Reading the interface between a minibinder and a Streptomyces protein

The target is a DUF6973 domain-containing protein from Streptomyces cinereoruber, and the sequence used may be just one domain of it. The site is largely helical, with aromatic and charged side chains.

Target sequence: MLLATFRKGRVNNAIRHFMWQTSLTFFYGARAAKRLGDAHEWGESGTDTKIDQHNNSVARSFAVRNWWSMLRWYYSGSFWWNLRHYALVYINKVYLKTRWP

The starting binder has 82 residues and meets the site with two helices and their connecting loop: MSERERERERERERKMEKIRDQYDKKMSELAEKLLDELEKELKKSGKKDDEELDKAIGNLLSKNYDKQKEILKEILEKKKKL

A model of the two together, with the target as the first chain:
Amino acid sequence: MLLATFRKGRVNNAIRHFMWQTSLTFFYGARAAKRLGDAHEWGESGTDTKIDQHNNSVARSFAVRNWWSMLRWYYSGSFWWNLRHYALVYINKVYLKTRWP
Amino acid sequence: MSERERERERERERKMEKIRDQYDKKMSELAEKLLDELEKELKKSGKKDDEELDKAIGNLLSKNYDKQKEILKEILEKKKKL
């Protein structure tokens, strides 16, 4: 019970950071997304920050590589569904981290 | 032949990247003040509340919605000409 709740929180955090950073990169570019991601982590250190910065970087790279697919998802009404879908795929492949290292 | 097709695809990819870079610049210019304000707010709040983060990001994404749609429509039209 407790472990399942704890894992859900770490998985949810990875999904949120992925979707946040991919959408920002799509709309405003990778530099803007990085500025805001770094500001969110400002003055923090430790394991959670290392995880979040890794996942933010992964998300920005995803959005750059897949920008035109994301445009298609935007106009087909599947934008957020696809971002959540790929966040889950990336968690399963351990491209997004839910623990550190 | 296969070489020519590869070169045409690389050229198309370069053109598509330029179009995206132009979009990024337009969007950054459109949102520059808002990005500056949000950056300051995020530095103050830090990692304290994921709900506040979601709200701030939602506000950023919705602030210039009509202009964002117009710019994205222009980008889509440019891609169709490739």
């Amino acid at each position: 019970m407790l472990l399942a709740t704890f894992r859900k929180g770490r998985v949810n955090n990875a999904i949120r950071h992925f979707m946040w950073q991919t959408s920002l990169t799509f709309f405003y570019g990778a530099r803007a997304a990085k500025r805001l991601g770094d500001a969110h982590e400002w003055g923090e250190s430790g394991t959670d920050t290392k995880i979040d910065q890794h996942n933010n970087s992964v998300a920005r790279s995803f959005a750059v590589r897949n920008w035109w697919s994301m445009l298609r998802w935007y106009y087909s009404g599947s934008f957020w569904w696809n971002l959540r879908h790929y966040a889950l795929v990336y968690i399963n492949k351990v491209y997004l981290k839910t623990r550190w290292p | 032949m296969s070489e020519r097709e590869r070169e045409r695809e690389r050229e198309r990819e370069r053109k598509m990247e330029k179009i995206r870079d132009q979009y990024d610049k337009k969007m950054s210019e459109l949102a520059e003040k808002l990005l500056d304000e949000l950056e300051k707010e995020l530095k103050k709040s830090g990692k304290k509340d994921d709900e506040e983060l979601d709200k701030a990001i939602g506000n950023l994404l919705s602030k210039n919605y009509d202009k964002q749609k117009e710019i994205l429509k222009e980008i889509l039209e440019k891609k169709k000409k490739l």

Every structure and outcome here is computed, not measured. Each round edits the baseline, the best binder so far, and all edited positions belong to the binder.

What follows from changing aspartate 24 to histidine and leucine 53 to tyrosine? The modelled interaction gets much stronger, and this becomes the baseline. The binder's Asp24 hardly reached the target, whereas histidine hydrogen-bonds to the target's Trp67 and the backbone of Thr25 and Phe26, and rests against Tyr28 and Gly29. The new tyrosine keeps the target's His40 but loses Trp20. A ring that both packs and hydrogen-bonds plausibly suits position 24, though the edits share the credit.

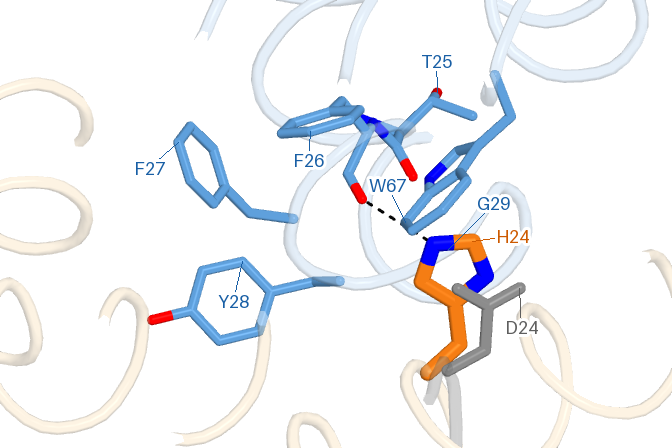
Aspartate 24 to histidine near the target's Thr25, Phe26 and Trp67, with the old side chain gray, the new one orange and target residues blue. The close-ups each come from a single predicted structure, whose polar contacts are dashed; the discussion ignores those that don't recur across predictions.

What about leucine 42 to asparagine, leucine 61 to isoleucine and lysine 79 to phenylalanine? This is a far poorer predicted binder, with no reliable placement on the target. The old residues touched the target's Leu36 and Ala39, Trp20 and Phe27, and Trp68, respectively. Polar asparagine may be ill suited to the nonpolar patch facing position 42.

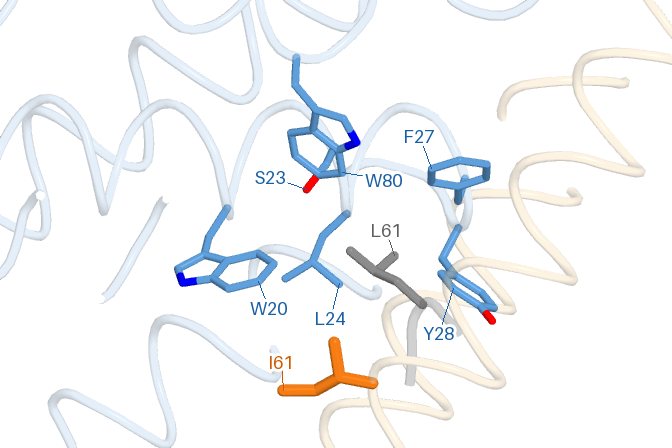
Leucine 61 to isoleucine, overlaid on the earlier pose near the target's Trp20, Phe27 and Tyr28.

How do arginine 20 to tryptophan and aspartate 50 to glutamate fare? They are expected to hurt badly. Tryptophan lies against the target's Phe26 and Trp67 but lacks arginine's hydrogen bond to the Val64 backbone. Glutamate keeps neither aspartate's salt bridge to the target's Arg16 nor its hydrogen bond to His40. The binder shifts, suggesting that extra bulk or reach disturbs the fit.

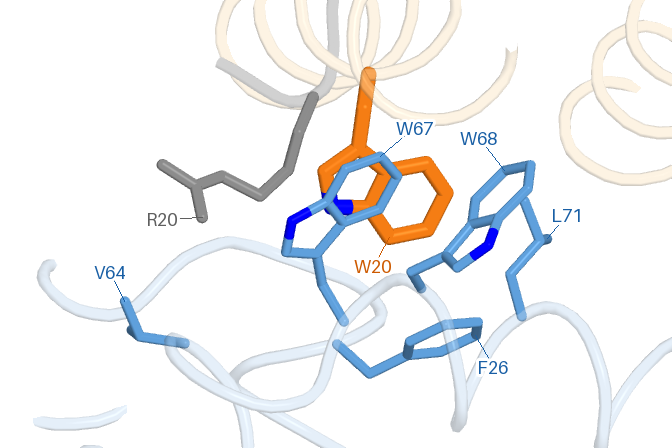
Arginine 20 to tryptophan near the target's Phe26, Val64 and Trp67.

Suppose leucine 42 goes to glutamate and leucine 72 to phenylalanine? The modelled interaction gets much weaker, and no trustworthy pose emerges. Glutamate would bring charge to the target's Leu36 and Ala39. Phenylalanine might crowd the space leucine filled among the target's Phe26, Trp67, Leu71 and Tyr74.

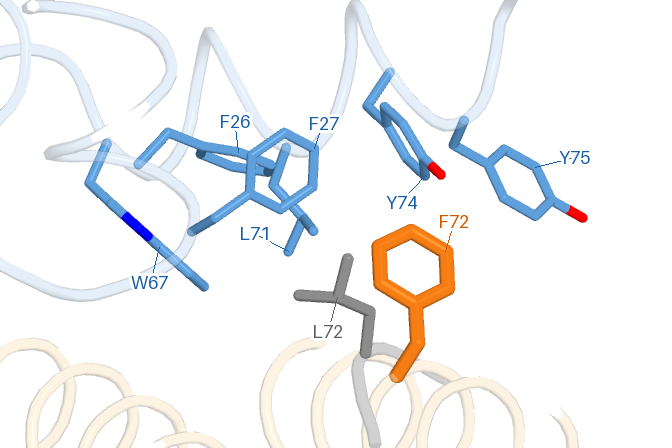
Leucine 72 to phenylalanine among the target's Phe26, Trp67, Leu71 and Tyr74.

What of isoleucine 19 to phenylalanine, aspartate 50 to alanine, leucine 72 to tyrosine and lysine 79 to aspartate? The result is a much poorer predicted binder whose position is uncertain. Alanine cannot pair with the target's Arg16, position 72 again receives a bulky ring, and positions 19 and 79 both alter packing against the target's Trp68. Any of these could be responsible.

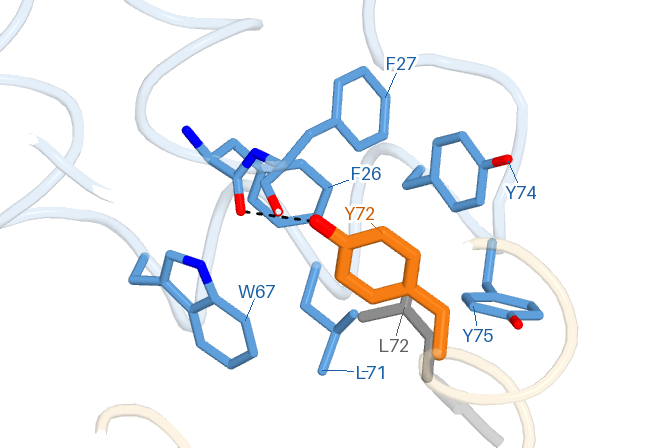
Leucine 72 to tyrosine near the target's Phe26, Trp67 and Tyr74.

What happens with glutamate 39 to lysine and leucine 72 to isoleucine? The pair is expected to hurt considerably. A salt bridge to the target's Arg35 gives way to neighboring positive charges, and the binder's Asp36 loses its bridge to that arginine too. Isoleucine retains most of leucine's partners but not the target's Trp67. Repulsion is a likely contributor.

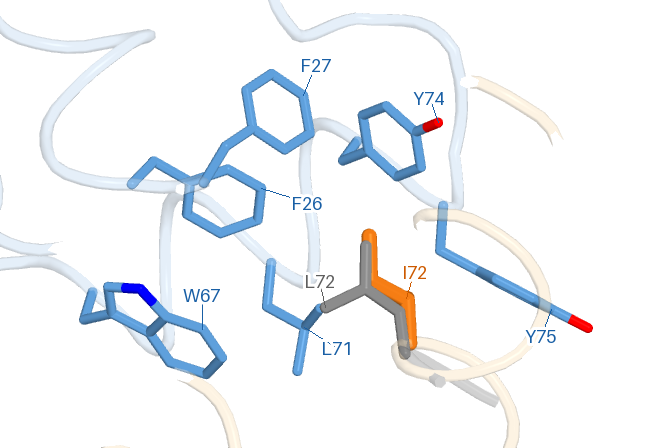
Leucine 72 to isoleucine near the target's Phe26, Trp67 and Leu71.

How does the binder respond to methionine 16 to glutamine, leucine 35 to isoleucine, leucine 38 to alanine and isoleucine 75 to threonine? The modelled interaction gets stronger, and all four edits enter the baseline. Isoleucine 35 meets the target's Tyr28, where leucine met Ala32 and Leu36. Glutamine and threonine preserve packing on the target's Trp68, and position 38 remains marginal. Elsewhere, the binder's Tyr53 gains the target's Trp20 and Leu24, so a subtle reseating may explain the gain.

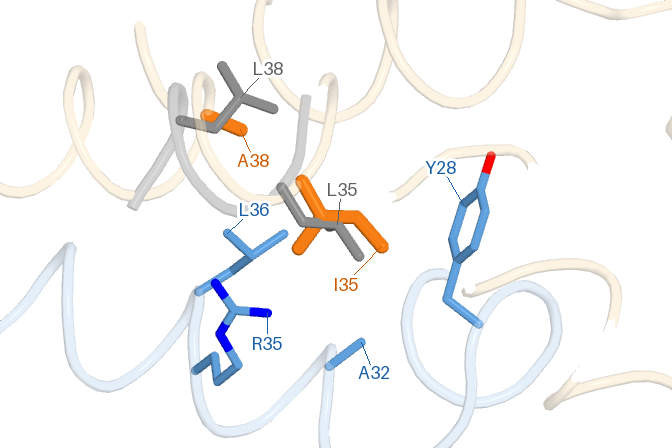
Leucine 35 to isoleucine and leucine 38 to alanine near the target's Tyr28, Ala32 and Leu36.

Where do isoleucine 35 to aspartate and isoleucine 57 to asparagine lead? They give a far poorer predicted binder that cannot be placed with confidence. The isoleucines covered the target's Tyr28 and its Trp20 and Leu24, respectively. Burying polar groups there would probably cost their bonds to water with little in return.

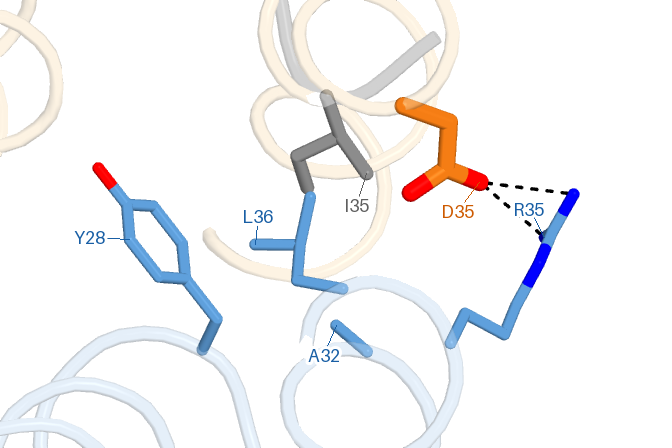
Isoleucine 35 to aspartate near the target's Tyr28, Ala32 and Leu36.

What is the effect of lysine 69 to arginine and leucine 76 to glutamine? The modelled interaction is about the same, so the baseline stays. Both old residues only grazed the target. Arginine adds a hydrogen bond to the target's Tyr74 and glutamine leans on Tyr75, but such peripheral contacts may be worth little.

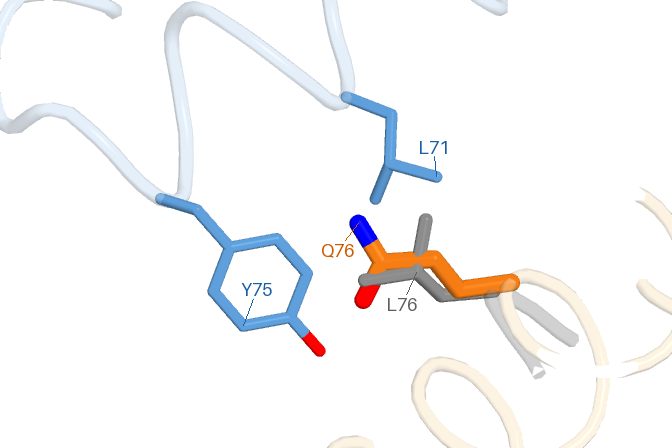
Leucine 76 to glutamine beside the target's Leu71 and Tyr75.

And glutamate 39 to aspartate with lysine 47 to glutamate? These are expected to hurt greatly. Aspartate still bridges to the target's Arg35. The loop lysine, however, paired with the target's Glu41 and Asp52, and its replacement finds no stable partner. The loop also loses its backbone hydrogen bonds to the target's His40. Reversing the charge beside an acidic patch is the likelier cause.

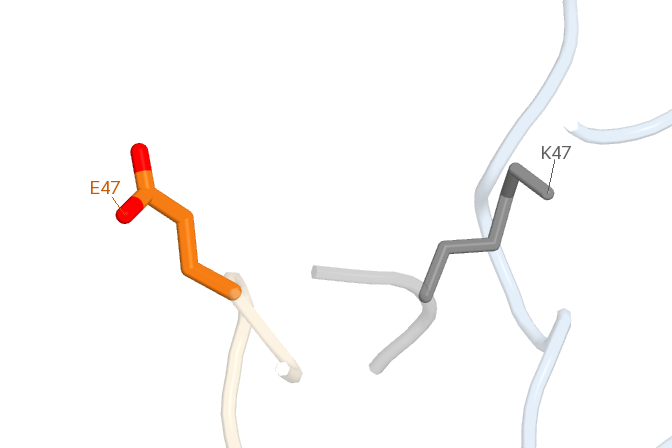
Lysine 47 to glutamate, with the old binder overlaid on the new pose and no target residue near enough to draw.

What comes of tyrosine 23 to histidine, tyrosine 53 to phenylalanine and leucine 72 to methionine? The predicted binding changes little, and the edits are not kept. Histidine holds the target's Trp67 but gives up Phe27. Phenylalanine stays on the target's Trp20 and His40 without tyrosine's hydrogen bond to Gln21. Methionine reaches beyond the target's Tyr74 to Phe26, Phe27 and Leu71. Retaining the rings and a flexible nonpolar chain may be enough, or gains may offset losses.

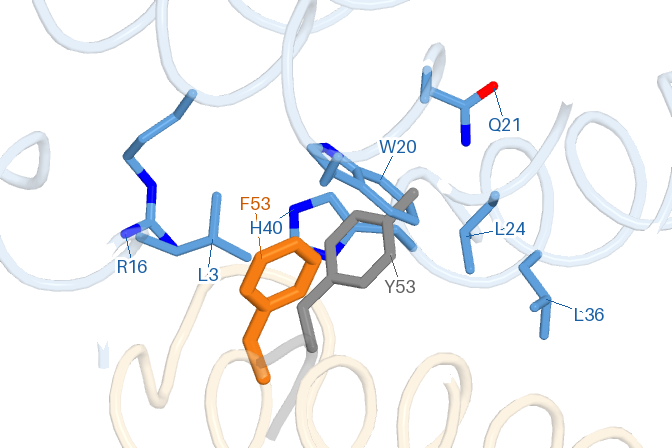
Tyrosine 53 to phenylalanine near the target's Trp20, Gln21 and His40.

How about tyrosine 23 to arginine, aspartate 50 to asparagine and isoleucine 57 to valine? The modelled interaction gets far weaker, leaving no dependable pose. The edits remove a ring from the target's Phe27 and Trp67, neutralize a partner of Arg16, and shorten the side chain covering Trp20 and Leu24. Their effects cannot be separated.

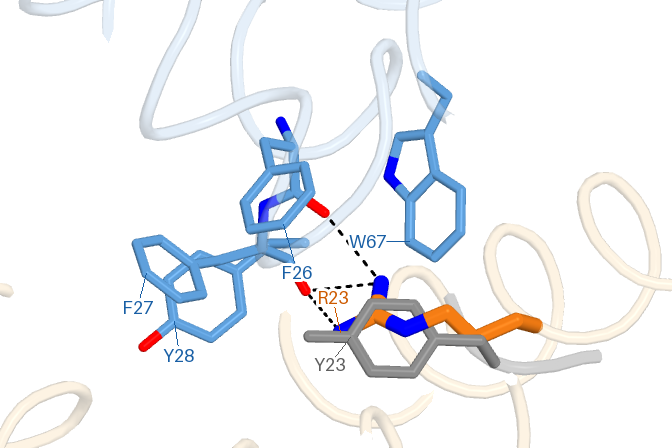
Tyrosine 23 to arginine near the target's Phe27 and Trp67.

What do tyrosine 53 to isoleucine, leucine 61 to methionine and leucine 72 to valine do? They are expected to hurt. Isoleucine keeps the target's Trp20 and His40 but loses Leu24 and Gln21. Methionine keeps the target's Phe27 but loses Trp80, while valine touches Leu71 and Tyr74. The binder's His24 also sheds hydrogen bonds, so the cost may be spread across the interface.

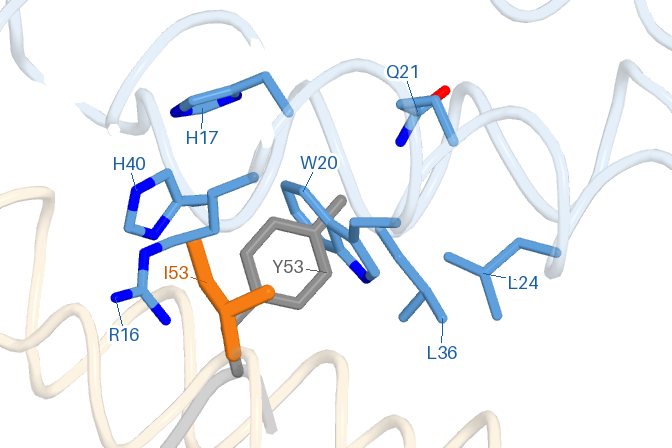
Tyrosine 53 to isoleucine near the target's Trp20, Gln21, Leu24 and His40.

What if glutamate 39 goes to lysine and isoleucine 57 to lysine? This makes a much poorer predicted binder. Lysine 39 again faces the target's Arg35 in place of a salt bridge. Lysine 57 still touches the target's Trp20, but loses Leu24 and approaches Arg16. Both probably suffer charge repulsion.

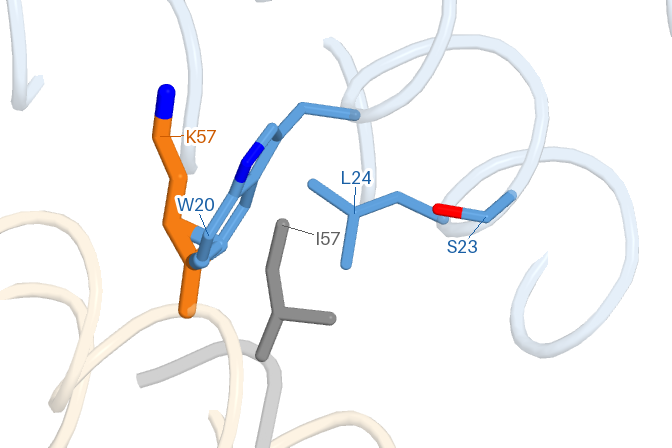
Isoleucine 57 to lysine near the target's Trp20 and Leu24.

How do tyrosine 53 to leucine and lysine 79 to leucine compare with the baseline? The modelled interaction gets weaker. Leucine 79 adds the target's Trp67 to its Trp68 contact, but leucine 53 misses Leu24 and Gln21. Since the round with phenylalanine at 53 held level, the ring may matter more than the hydroxyl.

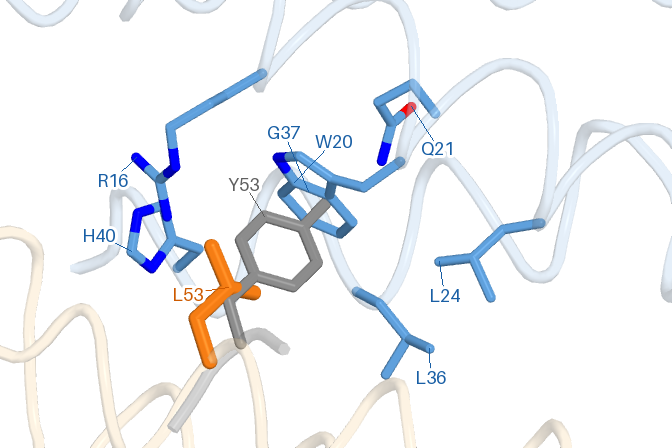
Tyrosine 53 to leucine near the target's Trp20, Gln21, Leu24 and His40.

What results from leucine 42 to glycine and lysine 79 to arginine? They are expected to hurt severely. Arginine packs against the target's Trp68 as lysine did. Glycine abandons the target's Leu36 and only brushes Ala39 and His40. It may also loosen the helix, making it the stronger suspect.

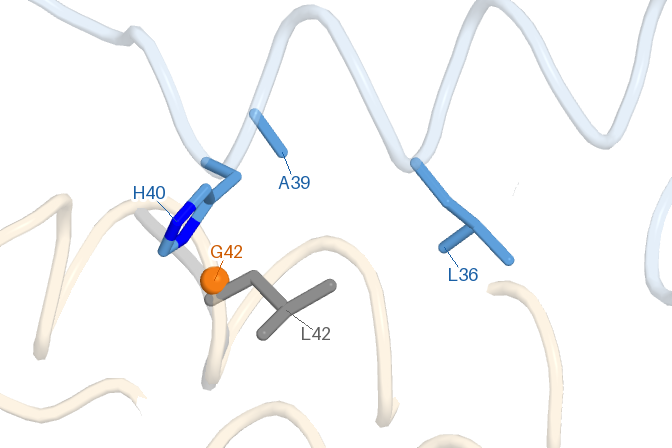
Leucine 42 to glycine near the target's Leu36, Ala39 and His40.

What about tyrosine 23 to alanine, aspartate 49 to asparagine, tyrosine 53 to asparagine and leucine 72 to lysine? The design is a far poorer predicted binder. Alanine loses the target's Phe27 and Trp67, asparagine 53 leaves Trp20 and His40 for Leu3, and position 49 loses its faint touch on His40. Lysine packs among the target's aromatics and hydrogen-bonds to the Phe26 backbone, apparently too little to offset the missing rings.

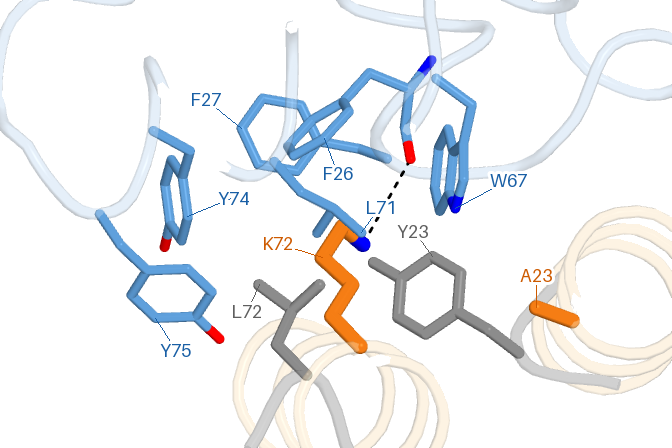
Leucine 72 to lysine and tyrosine 23 to alanine near the target's Phe26, Phe27 and Trp67.

How do aspartate 54 to glutamate and leucine 60 to alanine turn out? The modelled interaction gets much weaker. The longer acid loses the hydrogen bond to the target's Trp20, and alanine scarcely reaches Tyr28, which leucine held through packing and a backbone hydrogen bond. Side-chain length may matter at either position.

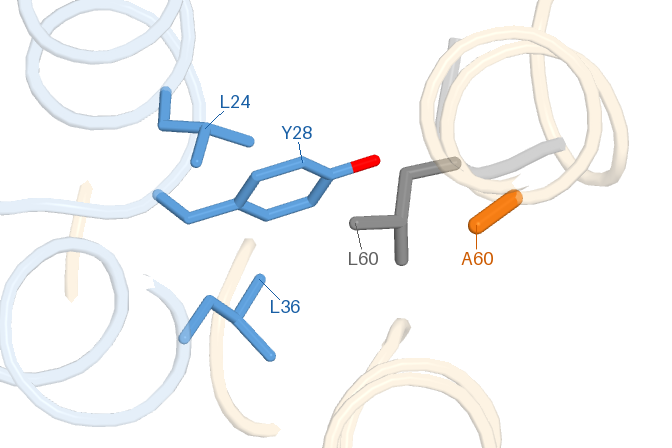
Leucine 60 to alanine near the target's Leu24, Tyr28 and Leu36.

What follows from leucine 42 to isoleucine, leucine 61 to asparagine and glutamine 68 to tyrosine? They are expected to help, and become part of the baseline. Isoleucine keeps the target's Leu36 and Ala39 and adds His40. Asparagine stays against the target's Phe27 and supplies a hydrogen bond to Tyr28, as glutamine 68 formerly did. Tyrosine instead packs against the target's Phe27 and Tyr74. The edits at 61 and 68 may complement each other, though neither is tested alone.

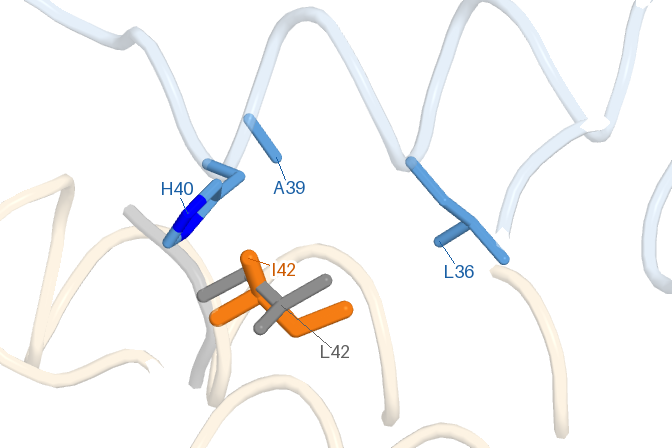
Leucine 42 to isoleucine near the target's Leu36, Ala39 and His40.

This design is the best overall, a far better predicted binder than the start, with a confidently modelled interface. It carries His24, Tyr53, Gln16, Ile35, Ala38, Thr75, Ile42, Asn61 and Tyr68.

Final sequence: MSERERERERERERKQEKIRDQYHKKMSELAEKLIDEAEKEIKKSGKKDDEEYDKAIGNLNSKNYDKYKEILKETLEKKKKL

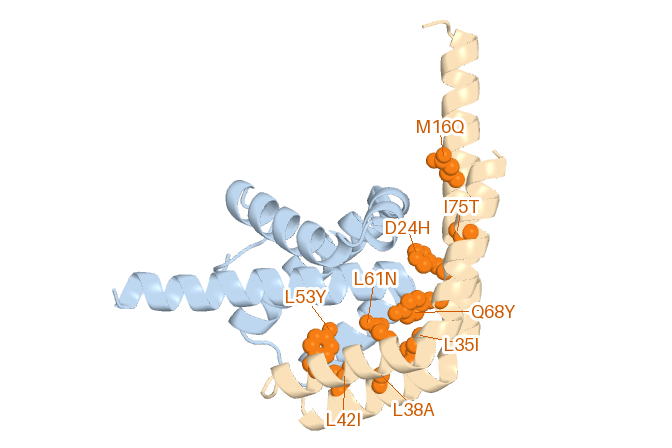
The whole final complex, with the target pale blue, the binder pale orange and side chains that differ from the start as orange spheres.

Because edits come in groups, preferences at single positions remain inferences. The predictions favor rings at binder positions 23 and 53, facing the target's Trp67 and its Trp20 and His40, respectively, and histidine at 24 to hydrogen-bond with the target's backbone. They favor substantial nonpolar side chains at binder positions 35 and 60 against the target's Tyr28, at 42 against Leu36 and Ala39, and at 57 against Trp20 and Leu24. Leucine or methionine suits binder position 72, and Asn61 with Tyr68 suits the target's Phe27 and Tyr28.

The favored charges complement the target: an acid at binder position 39 for its Arg35, lysine at 47 for its Glu41 and Asp52, and short aspartates at 50 and 54 near its Arg16 and Trp20. The predictions argue against reversing the charges at 39 and 47, placing polar residues at 42 or 57, trimming side chains at 42 or 60, stripping the rings from 23 or 53, and forcing a bulky aromatic into position 72.